# Mutations in a minibinder against a bacterial pyrophosphokinase

The target was bacterial 2-amino-4-hydroxy-6-hydroxymethyldihydropteridine pyrophosphokinase.

Target sequence: MGRAYLSLGSNIDAGRWLAAGVAELRERFGRIDVSPVYRSAAVGFDGPDFLNLAVGLESDLGPEALNDWLHALEDRHGRVRGGDRYASRTLDVDIVLYDDLVLTGAGHLELPRGELRHAFVLKPMADIAPDLRHPVTGQTMAALWAAFPADKEPLSDEKLAL

Starting binder sequence: QENLEELLDIIFKSRYFRRFMRRIHREFSFFLYDLFQVSDSGDGDDKEEKFIKIFKEFIKEFFRDFEKFLEEFAYELEEFFEEEEEQ

The predicted pose of the binder on its target:
């Protein structure tokens, strides 16, 4: 068993696809910790807002197997049934942390995930795991969030029943 | 020529390509925001160093996401070429 922290995001019908993703994670892994949902806007581009959240769970899958399983989940929860067969996937699910593992290099499974440096990942993580230490710096998620520059990457709360 | 156009159509309609574009769009937005922050600061001896760091981080994230796209898309290419062999 390993402790995994995930970041979920979507910018097309985001409430629907986040709800679907969380429901499947709960079905597969049982009890999970789910953060508040946050809305953010793209800077410098016109585009739909993102909604993001974090999930904490106990995984019977190792990090590579969990990553593969999450890719399959993305495939199931971004497809429009009966519509355009080229409909885009709208749900992203990434592993942010898995235990205290540090994986670096050219592979696509990077731990800690680089996006942890951004508010849309860090804030939800600090909400569900404030005392969790970054495996490289040793700082807690709460300390990292407290040090995050005010107003740099604005977030607003989004009410969503998950 | 026509095979190239068909291949490009498959690429641009791929869900993995669309995921890659979503991620790059967000990372480019952060890149621009960080550049504006350094550009708006007063005179500072380390402006060039900060610009280089911001640029390196963007490039690192771009290639991480691109490599993931290529690995995921390889499966779609195998399916495409298998269909051509069956015809």
């Amino acid at each position: 068993m390993g402790r995994a922290y995930l970041s979920l995001g979507s910018n097309i019908d985001a409430g629907r696809w986040l709800a679907a993703g969380v429901a499947e994670l709960r079905e597969r892994f049982g009890r999970i910790d789910v953060s508040p949902v946050y809305r953010s806007a793209a800077v410098g581009f016109d585009g739909p807002d993102f909604l993001n959240l974090a999930v904490g769970l106990e995984s019977d899958l190792g990090p590579e197997a969990l990553n593969d399983w999450l890719h399959a989940l993305e495939d199931r929860h971004g497809r429009v049934r009966g519509g355009d067969r080229y409909a885009s996937r709208t749900l992203d699910v990434d592993i942010v942390l898995y235990d205290d593992l540090v994986l670096t290099g050219a592979g696509h499974l990077e731990l800690p995930r680089g996006e942890l440096r951004h508010a849309f990942v860090l804030k939800p993580m600090a909400d569900i795991a404030p005392d969790l230490r970054h495996p490289v710096t040793g700082q807690t998620m709460a300390a990292l969030w407290a040090a995050f520059p005010a107003d740099k990457e604005p977030l607003s709360d989004e009410k969503l029943a998950l | 020529q026509e095979n190239l156009e068909e291949l490009l159509d498959i690429i641009f309609k791929s869900r993995y390509f669309r995921r890659f574009m979503r991620r790059i769009h967000r990372e480019f937005s952060f890149f621009l925001y960080d550049l504006f922050q350094v550009s708006d600061s007063g005179d500072g001896d380390d402006k060039e160093e900060k610009f280089i760091k911001i640029f390196k981080e963007f490039i690192k994230e771009f290639f991480r996401d691109f490599e993931k796209f290529l690995e995921e898309f390889a499966y779609e290419l195998e399916e495409f070429f298998e269909e051509e062999e069956e015809q």

All structures were computed, and every effect was judged by comparing predicted interfaces rather than by measurement.

## Trial 1: R19K + F28Y

R19K + F28Y came out ahead of the starting design in the prediction and became the current lead. The starting binder could not be placed reliably on the target. Now, from the binder's second helix, K19 formed salt bridges with the target's acidic E74, D92 and D94, while Y28 lay against target F45. Both pairings made chemical sense, but their effects could not be separated.

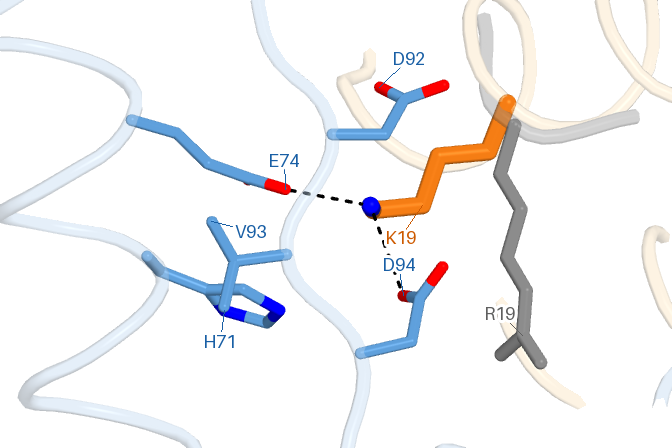
R19K near target E74, D92 and D94, with the old binder laid onto the new pose; in all close-ups the old side chain is gray, the new one orange and target residues blue. Here and below, any dashes link polar atoms that lie close in one sampled model; the discussion ignores those that don't recur across predictions.

## Trial 2: Y33Q + E61M

Predicted binding was weaker with Y33Q + E61M. In the current lead, Y33 rested on target V43 and P154, and E61, in the third helix, paired with target R117. The variant had no dependable placement. Losing the ring's nonpolar contact, the negative charge or both may have been responsible.

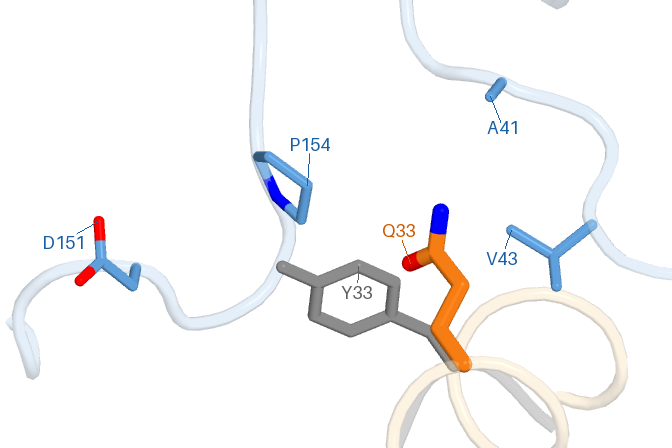
Y33Q near target V43 and P154, with the variant laid onto the earlier design's pose.

## Trial 3: R22F + F30I

With R22F + F30I, computed binding went up, and the pair was carried forward. R22 had made a salt bridge with target D92 and hydrogen bonds to N11 and the R89 backbone. F22 instead nestled among those target residues and F50, suggesting that the site favored an aromatic ring over a charge. I30 kept the contacts of F30 with target H118, F120 and E153. Nearby, binder R23 gained a salt bridge to target D94.

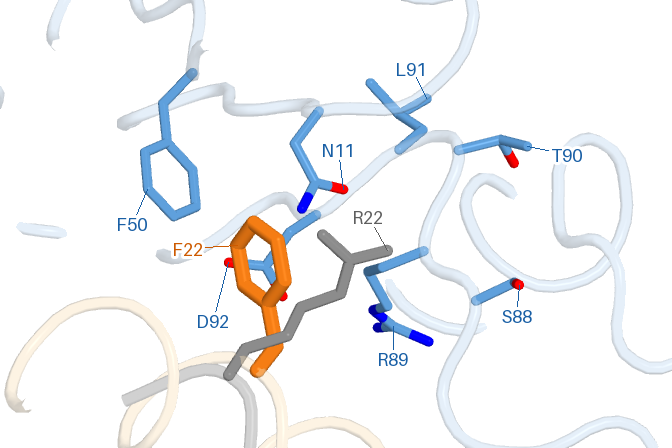
R22F among target N11, F50, R89 and D92.

## Trial 4: E27K + E61I

E27K + E61I fell far behind the current lead in the prediction, and its position on the target became uncertain. Both glutamates had formed salt bridges with target R117, and E27 had also hydrogen-bonded to target H118. The mutations removed both acidic partners of that arginine and introduced a positive charge, a plausible cause of the drop.

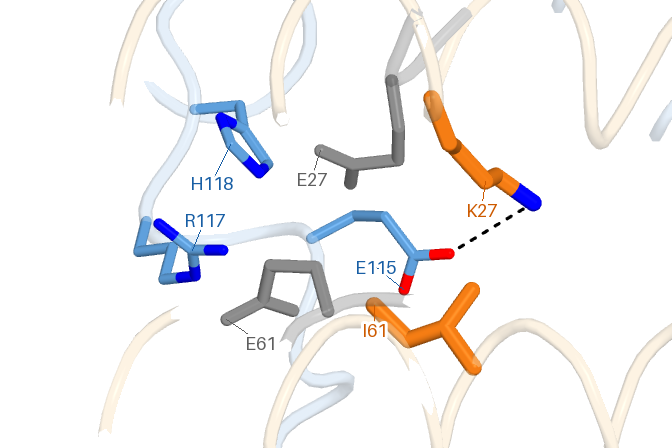
E27K and E61I near target E115, R117 and H118.

## Trial 5: R18H + F22H + R23Y

The R18H + F22H + R23Y variant was a poorer predicted binder. H18 reached the backbone of target Y86 and S88, in a loop that R18 had only grazed. However, H22 touched target F50 and F120 without the phenylalanine's contacts to N11, R89 and D92. Y23 leaned on target E115 and F120 but gave up the arginine's salt bridges to D94 and E115. These losses probably outweighed the new hydrogen bonds.

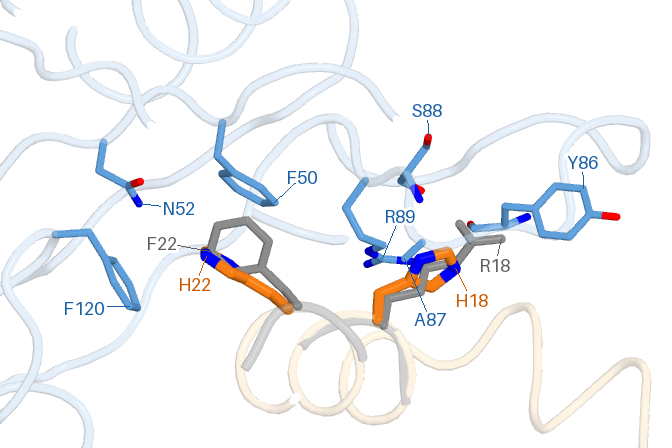
R18H and F22H near target F50, Y86, S88 and F120, with the old binder laid onto the new pose.

## Trial 6: S29V + R64Y

S29V + R64Y left predicted binding about the same, so the current lead stood. S29 had hydrogen-bonded to the backbone of target A41 and V43, whereas V29 made nonpolar contact with target A42, F45 and F50. Y64 replaced a salt bridge to target E110 with a hydrogen bond. Each position apparently traded one useful interaction for another.

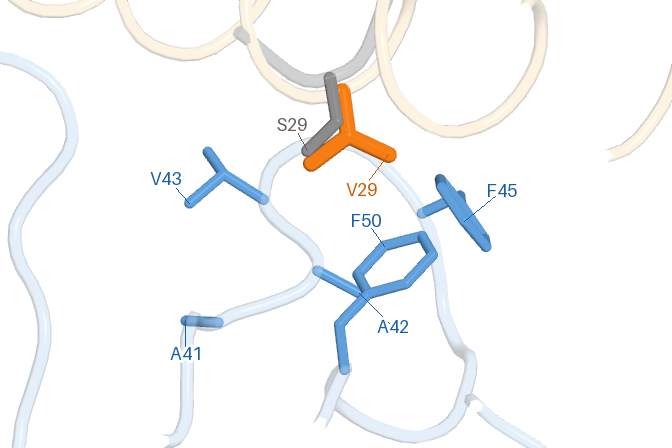
S29V beside target A41, A42, V43 and F45.

## Trial 7: S29P + E61P + R64A

Computed binding went down sharply with S29P + E61P + R64A, and no reliable binding arrangement remained. The mutations removed the serine's hydrogen bonds to the target backbone and the salt bridges to target R117 and E110. Proline lacks the amide hydrogen that a helix relies on, so both interface helices may also have been distorted.

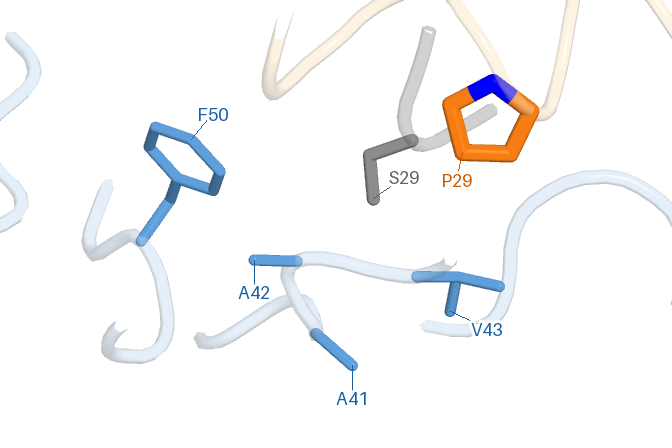
S29P beside target A41, A42 and V43.

## Trial 8: H25G + R26K + E72D

The H25G + R26K + E72D variant was predicted to bind much more weakly and could not be positioned with confidence. H25 had lain against target F45 and F50, R26 had contacted F50 and F120 while hydrogen-bonding to N52, and E72 had touched target H108. Glycine removes the ring and tends to loosen helices, and lysine may have missed N52, but no single cause was isolated.

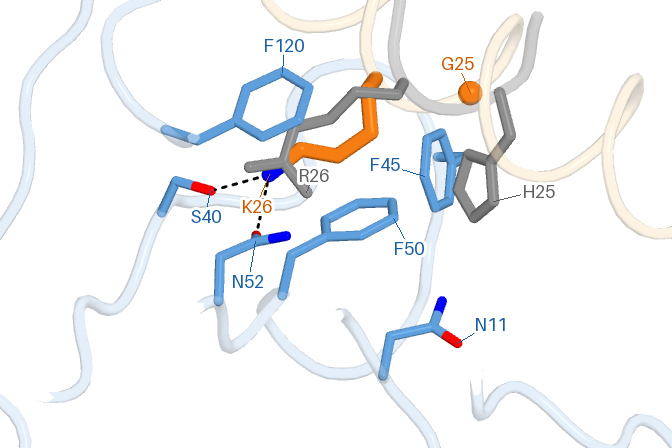
R26K and H25G near target F45, F50, N52 and F120.

## Trial 9: D65N + K68R + Y75L

D65N + K68R + Y75L came out level with the current lead in the prediction and was not kept. N65 removed a negative charge near target E115, and R68 added a salt bridge to E115 while retaining the lysine's bridge to E110. Against these gains, L75 lost the tyrosine's contact with target H108, and binder R26 lost its hydrogen bond to target N52. The changes may have canceled out.

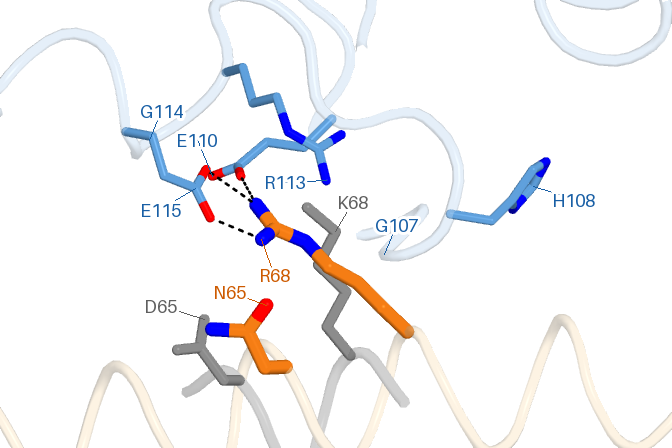
K68R and D65N near target E110, R113 and E115.

## Trial 10: E71Q + Y75K

Computed binding hardly moved with E71Q + Y75K, and the current lead was retained. E71 had only brushed target A106 and G107, while Q71 hydrogen-bonded to the A106 backbone. K75 made no lasting contact in place of the tyrosine's with target H108. Y75 had now been replaced twice without a net cost, suggesting that it contributed little.

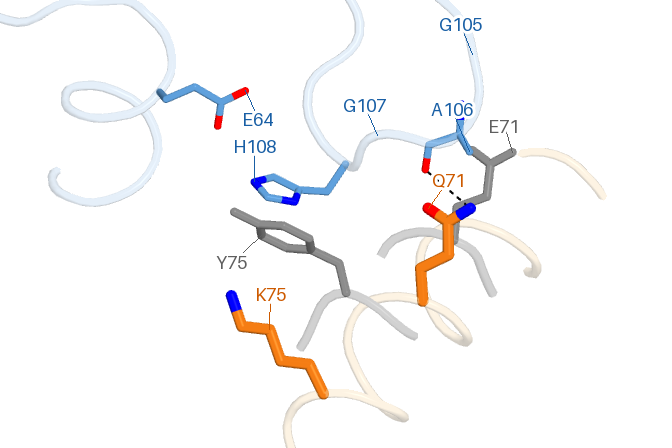
E71Q and Y75K near target A106, G107 and H108.

## Trial 11: Q1M + E71Y

Q1M + E71Y gave a better predicted binder, which became the current lead. Neither residue at position 1 held a contact with the target. Y71 settled against target A106 and G107, where the glutamate had made only glancing contact. A flat ring can cover such small loop residues, making E71Y the likelier contributor, although it was not tested alone.

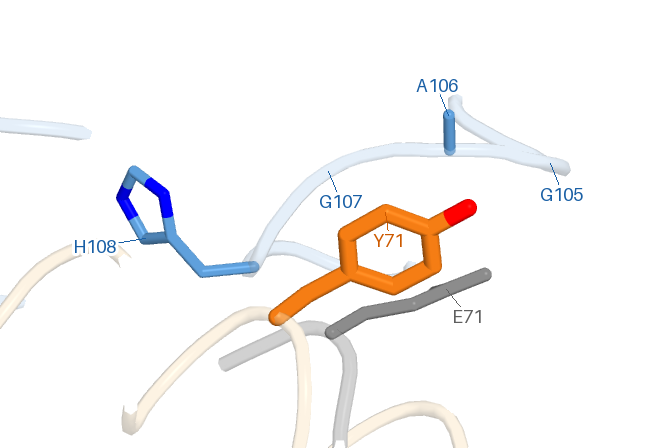
E71Y beside target A106 and G107.

## Trial 12: F66L + K68Y

F66L + K68Y came out behind in the prediction. In the current lead, K68 hydrogen-bonded to the backbone of target G105 and G107. Y68 instead rested on target A106, G107 and E110, with a hydrogen bond to E110, and binder R26 lost its bond to target N52. Position 66 stayed clear of the target, so any effect of F66L was presumably indirect. The contacts did not single out a cause.

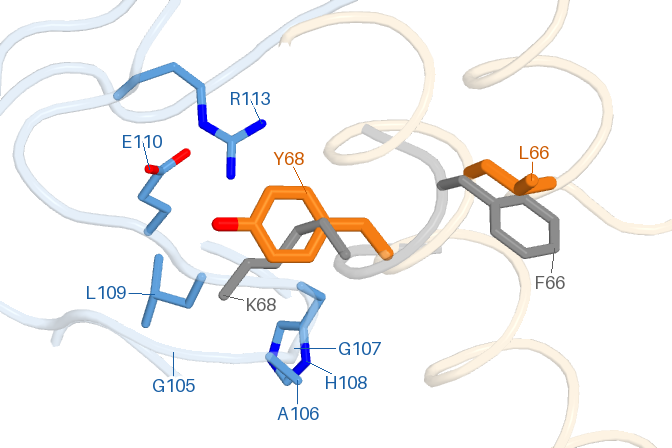
K68Y and F66L, with target G105, A106, G107 and E110.

## Trial 13: R23K + D34Y

Predicted binding was essentially unchanged by R23K + D34Y, and neither mutation was adopted here. K23 kept the arginine's salt bridges to target D94 and E115 and added one to D92. Y34 exchanged a salt bridge with target K152 for contact with K152 and a hydrogen bond to E153. Both replacements preserved polar pairing, which may explain the even result.

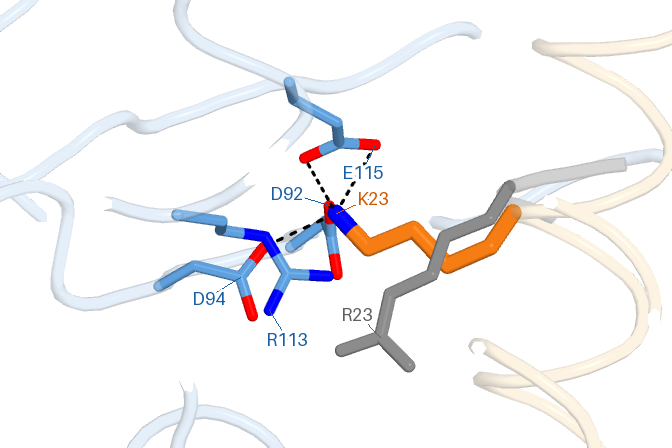
R23K among target D92, D94, R113 and E115.

## Trial 14: E61D + K68Y

With E61D + K68Y, predicted binding was much weaker. The shorter D61 still formed a salt bridge with target R117 but no longer lay against it. Y68 left the lysine's backbone partners for target H71 and H108. Elsewhere, binder R23 lost its bridge to target E115, and binder Y16 lost contact with target H71. Side-chain length may matter at position 61, though these shifts only partly explained so large a drop.

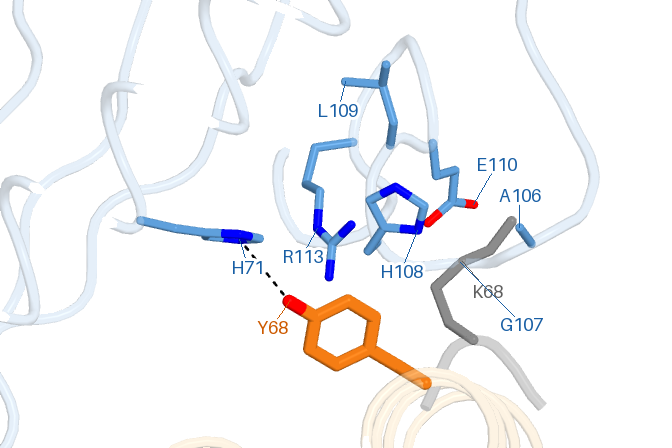
K68Y near target H71, G107 and H108.

## Trial 15: R26F + Y71R

R26F + Y71R was a far poorer predicted binder. F26 kept the arginine's contact with target F120 but turned toward H118 and E153, losing F50 and the hydrogen bond to N52. R71 touched target G107 but no longer covered A106. Position 26 seemed to need a polar group able to reach target N52, although the lost ring at position 71 may have shared the blame.

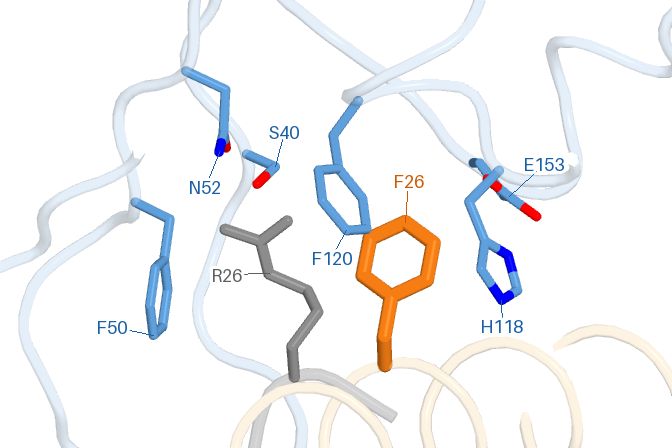
R26F among target F50, N52, H118 and F120.

## Trial 16: R23K + R26Q + L32M

The R23K + R26Q + L32M variant was predicted to bind more tightly and became the current lead. K23 again added target D92 to the salt bridges with D94 and E115. Q26 preserved the arginine's contacts with target F50 and F120 and its hydrogen bond to N52, suggesting that charge was unnecessary there. M32 extended the leucine's contact with target V43 to G44. Credit could not be assigned to any one mutation.

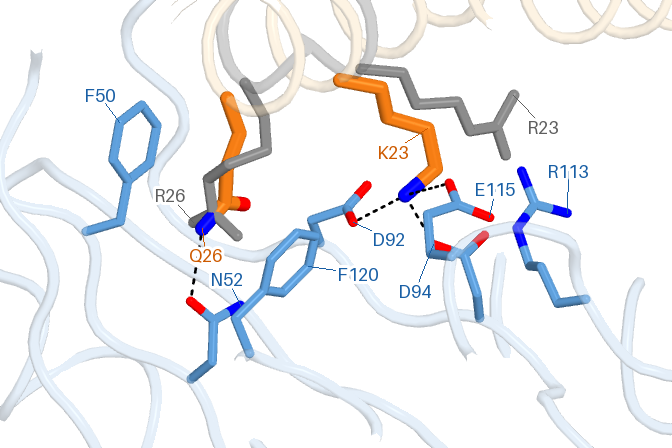
R23K and R26Q near target F50, N52, D92, D94 and E115.

## Trial 17: K68Y + E72D

K68Y + E72D made little difference to computed binding and was set aside. Y68 traded a hydrogen bond to the backbone of target G107 for one to E110, and also touched target R113. The shorter D72 only skimmed target H108, against which E72 had rested. Binder E57 gained a salt bridge to target R117, while binder R64 lost its bridge to target E110. The effect of K68Y therefore seemed to depend on the surrounding sequence.

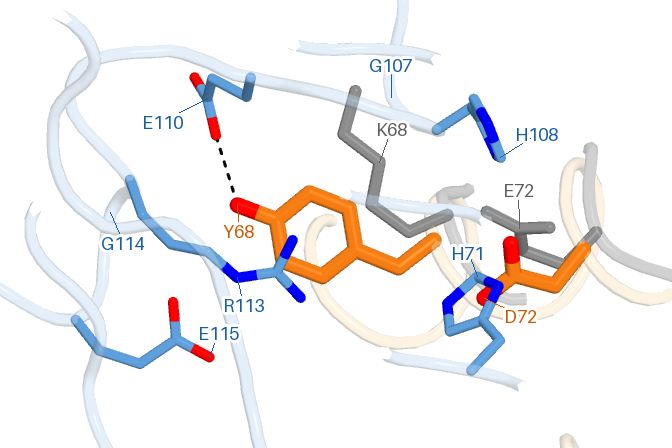
K68Y and E72D near target G107, H108, E110 and R113.

## Trial 18: M21L + F22R

Computed binding went down with M21L + F22R, leaving the current lead in place. L21 lost the methionine's contact with target Y86. R22 formed a salt bridge with target D92 and touched N11 and T90, but gave up the ring's contacts with G9, S10, F50 and R89. Together with trials 3 and 5, this suggested that phenylalanine filled the site better than either polar alternative.

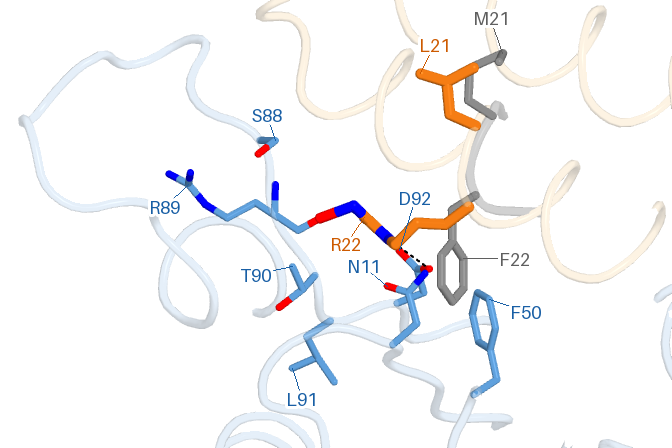
F22R and M21L, with target N11, F50, R89 and D92.

## The final design and the target's preferences

The best design came from trial 16 and carried Q1M + R19K + F22 in place of R22, along with R23K + R26Q + F28Y + F30I + L32M + E71Y. It was a far better predicted binder than the starting design, with a confidently modelled interface.

Final binder sequence: MENLEELLDIIFKSRYFRKFMFKIHQEYSIFMYDLFQVSDSGDGDDKEEKFIKIFKEFIKEFFRDFEKFLYEFAYELEEFFEEEEEQ

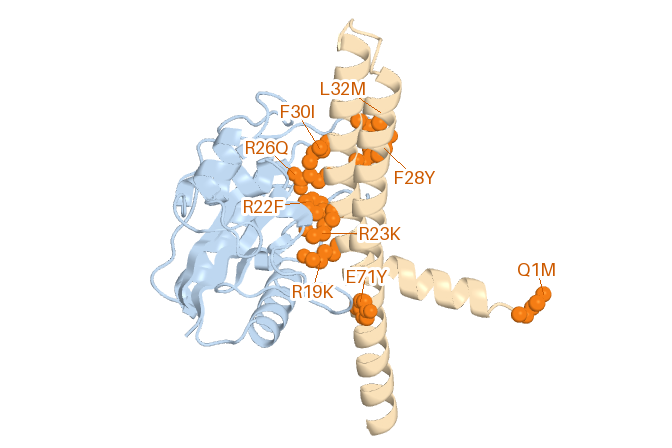
The final complex, with the target in pale blue, the binder in pale orange and side chains that differ from the start as orange spheres.

Mutations were always tested in groups, so preferences at single positions remain inferences. The binder's second helix carried most of the interface. There, the predictions favored positive side chains at 19 and 23, facing the target's acidic E74, D92, D94 and E115, and phenylalanine at 22, between target N11, F50 and R89. At 26 they favored a polar residue such as glutamine that could reach target N52. Aromatic or nonpolar residues suited the rest of this face: Y28, M32 and Y33 along the target's V43 to F45 loop, and I30 against target F120.

In the third helix, the predictions favored glutamate at 61, beside target R117, and tyrosine at 71, over target A106 and G107. Every variant that replaced E61 fell behind, even with aspartate. The predictions also argued against proline or glycine in the interface helices, histidine or arginine at 22, phenylalanine at 26 and lysine at 27, near target R117. Tyrosine at 68 never brought a predicted gain, whereas binder positions 34 and 75 appeared tolerant of change.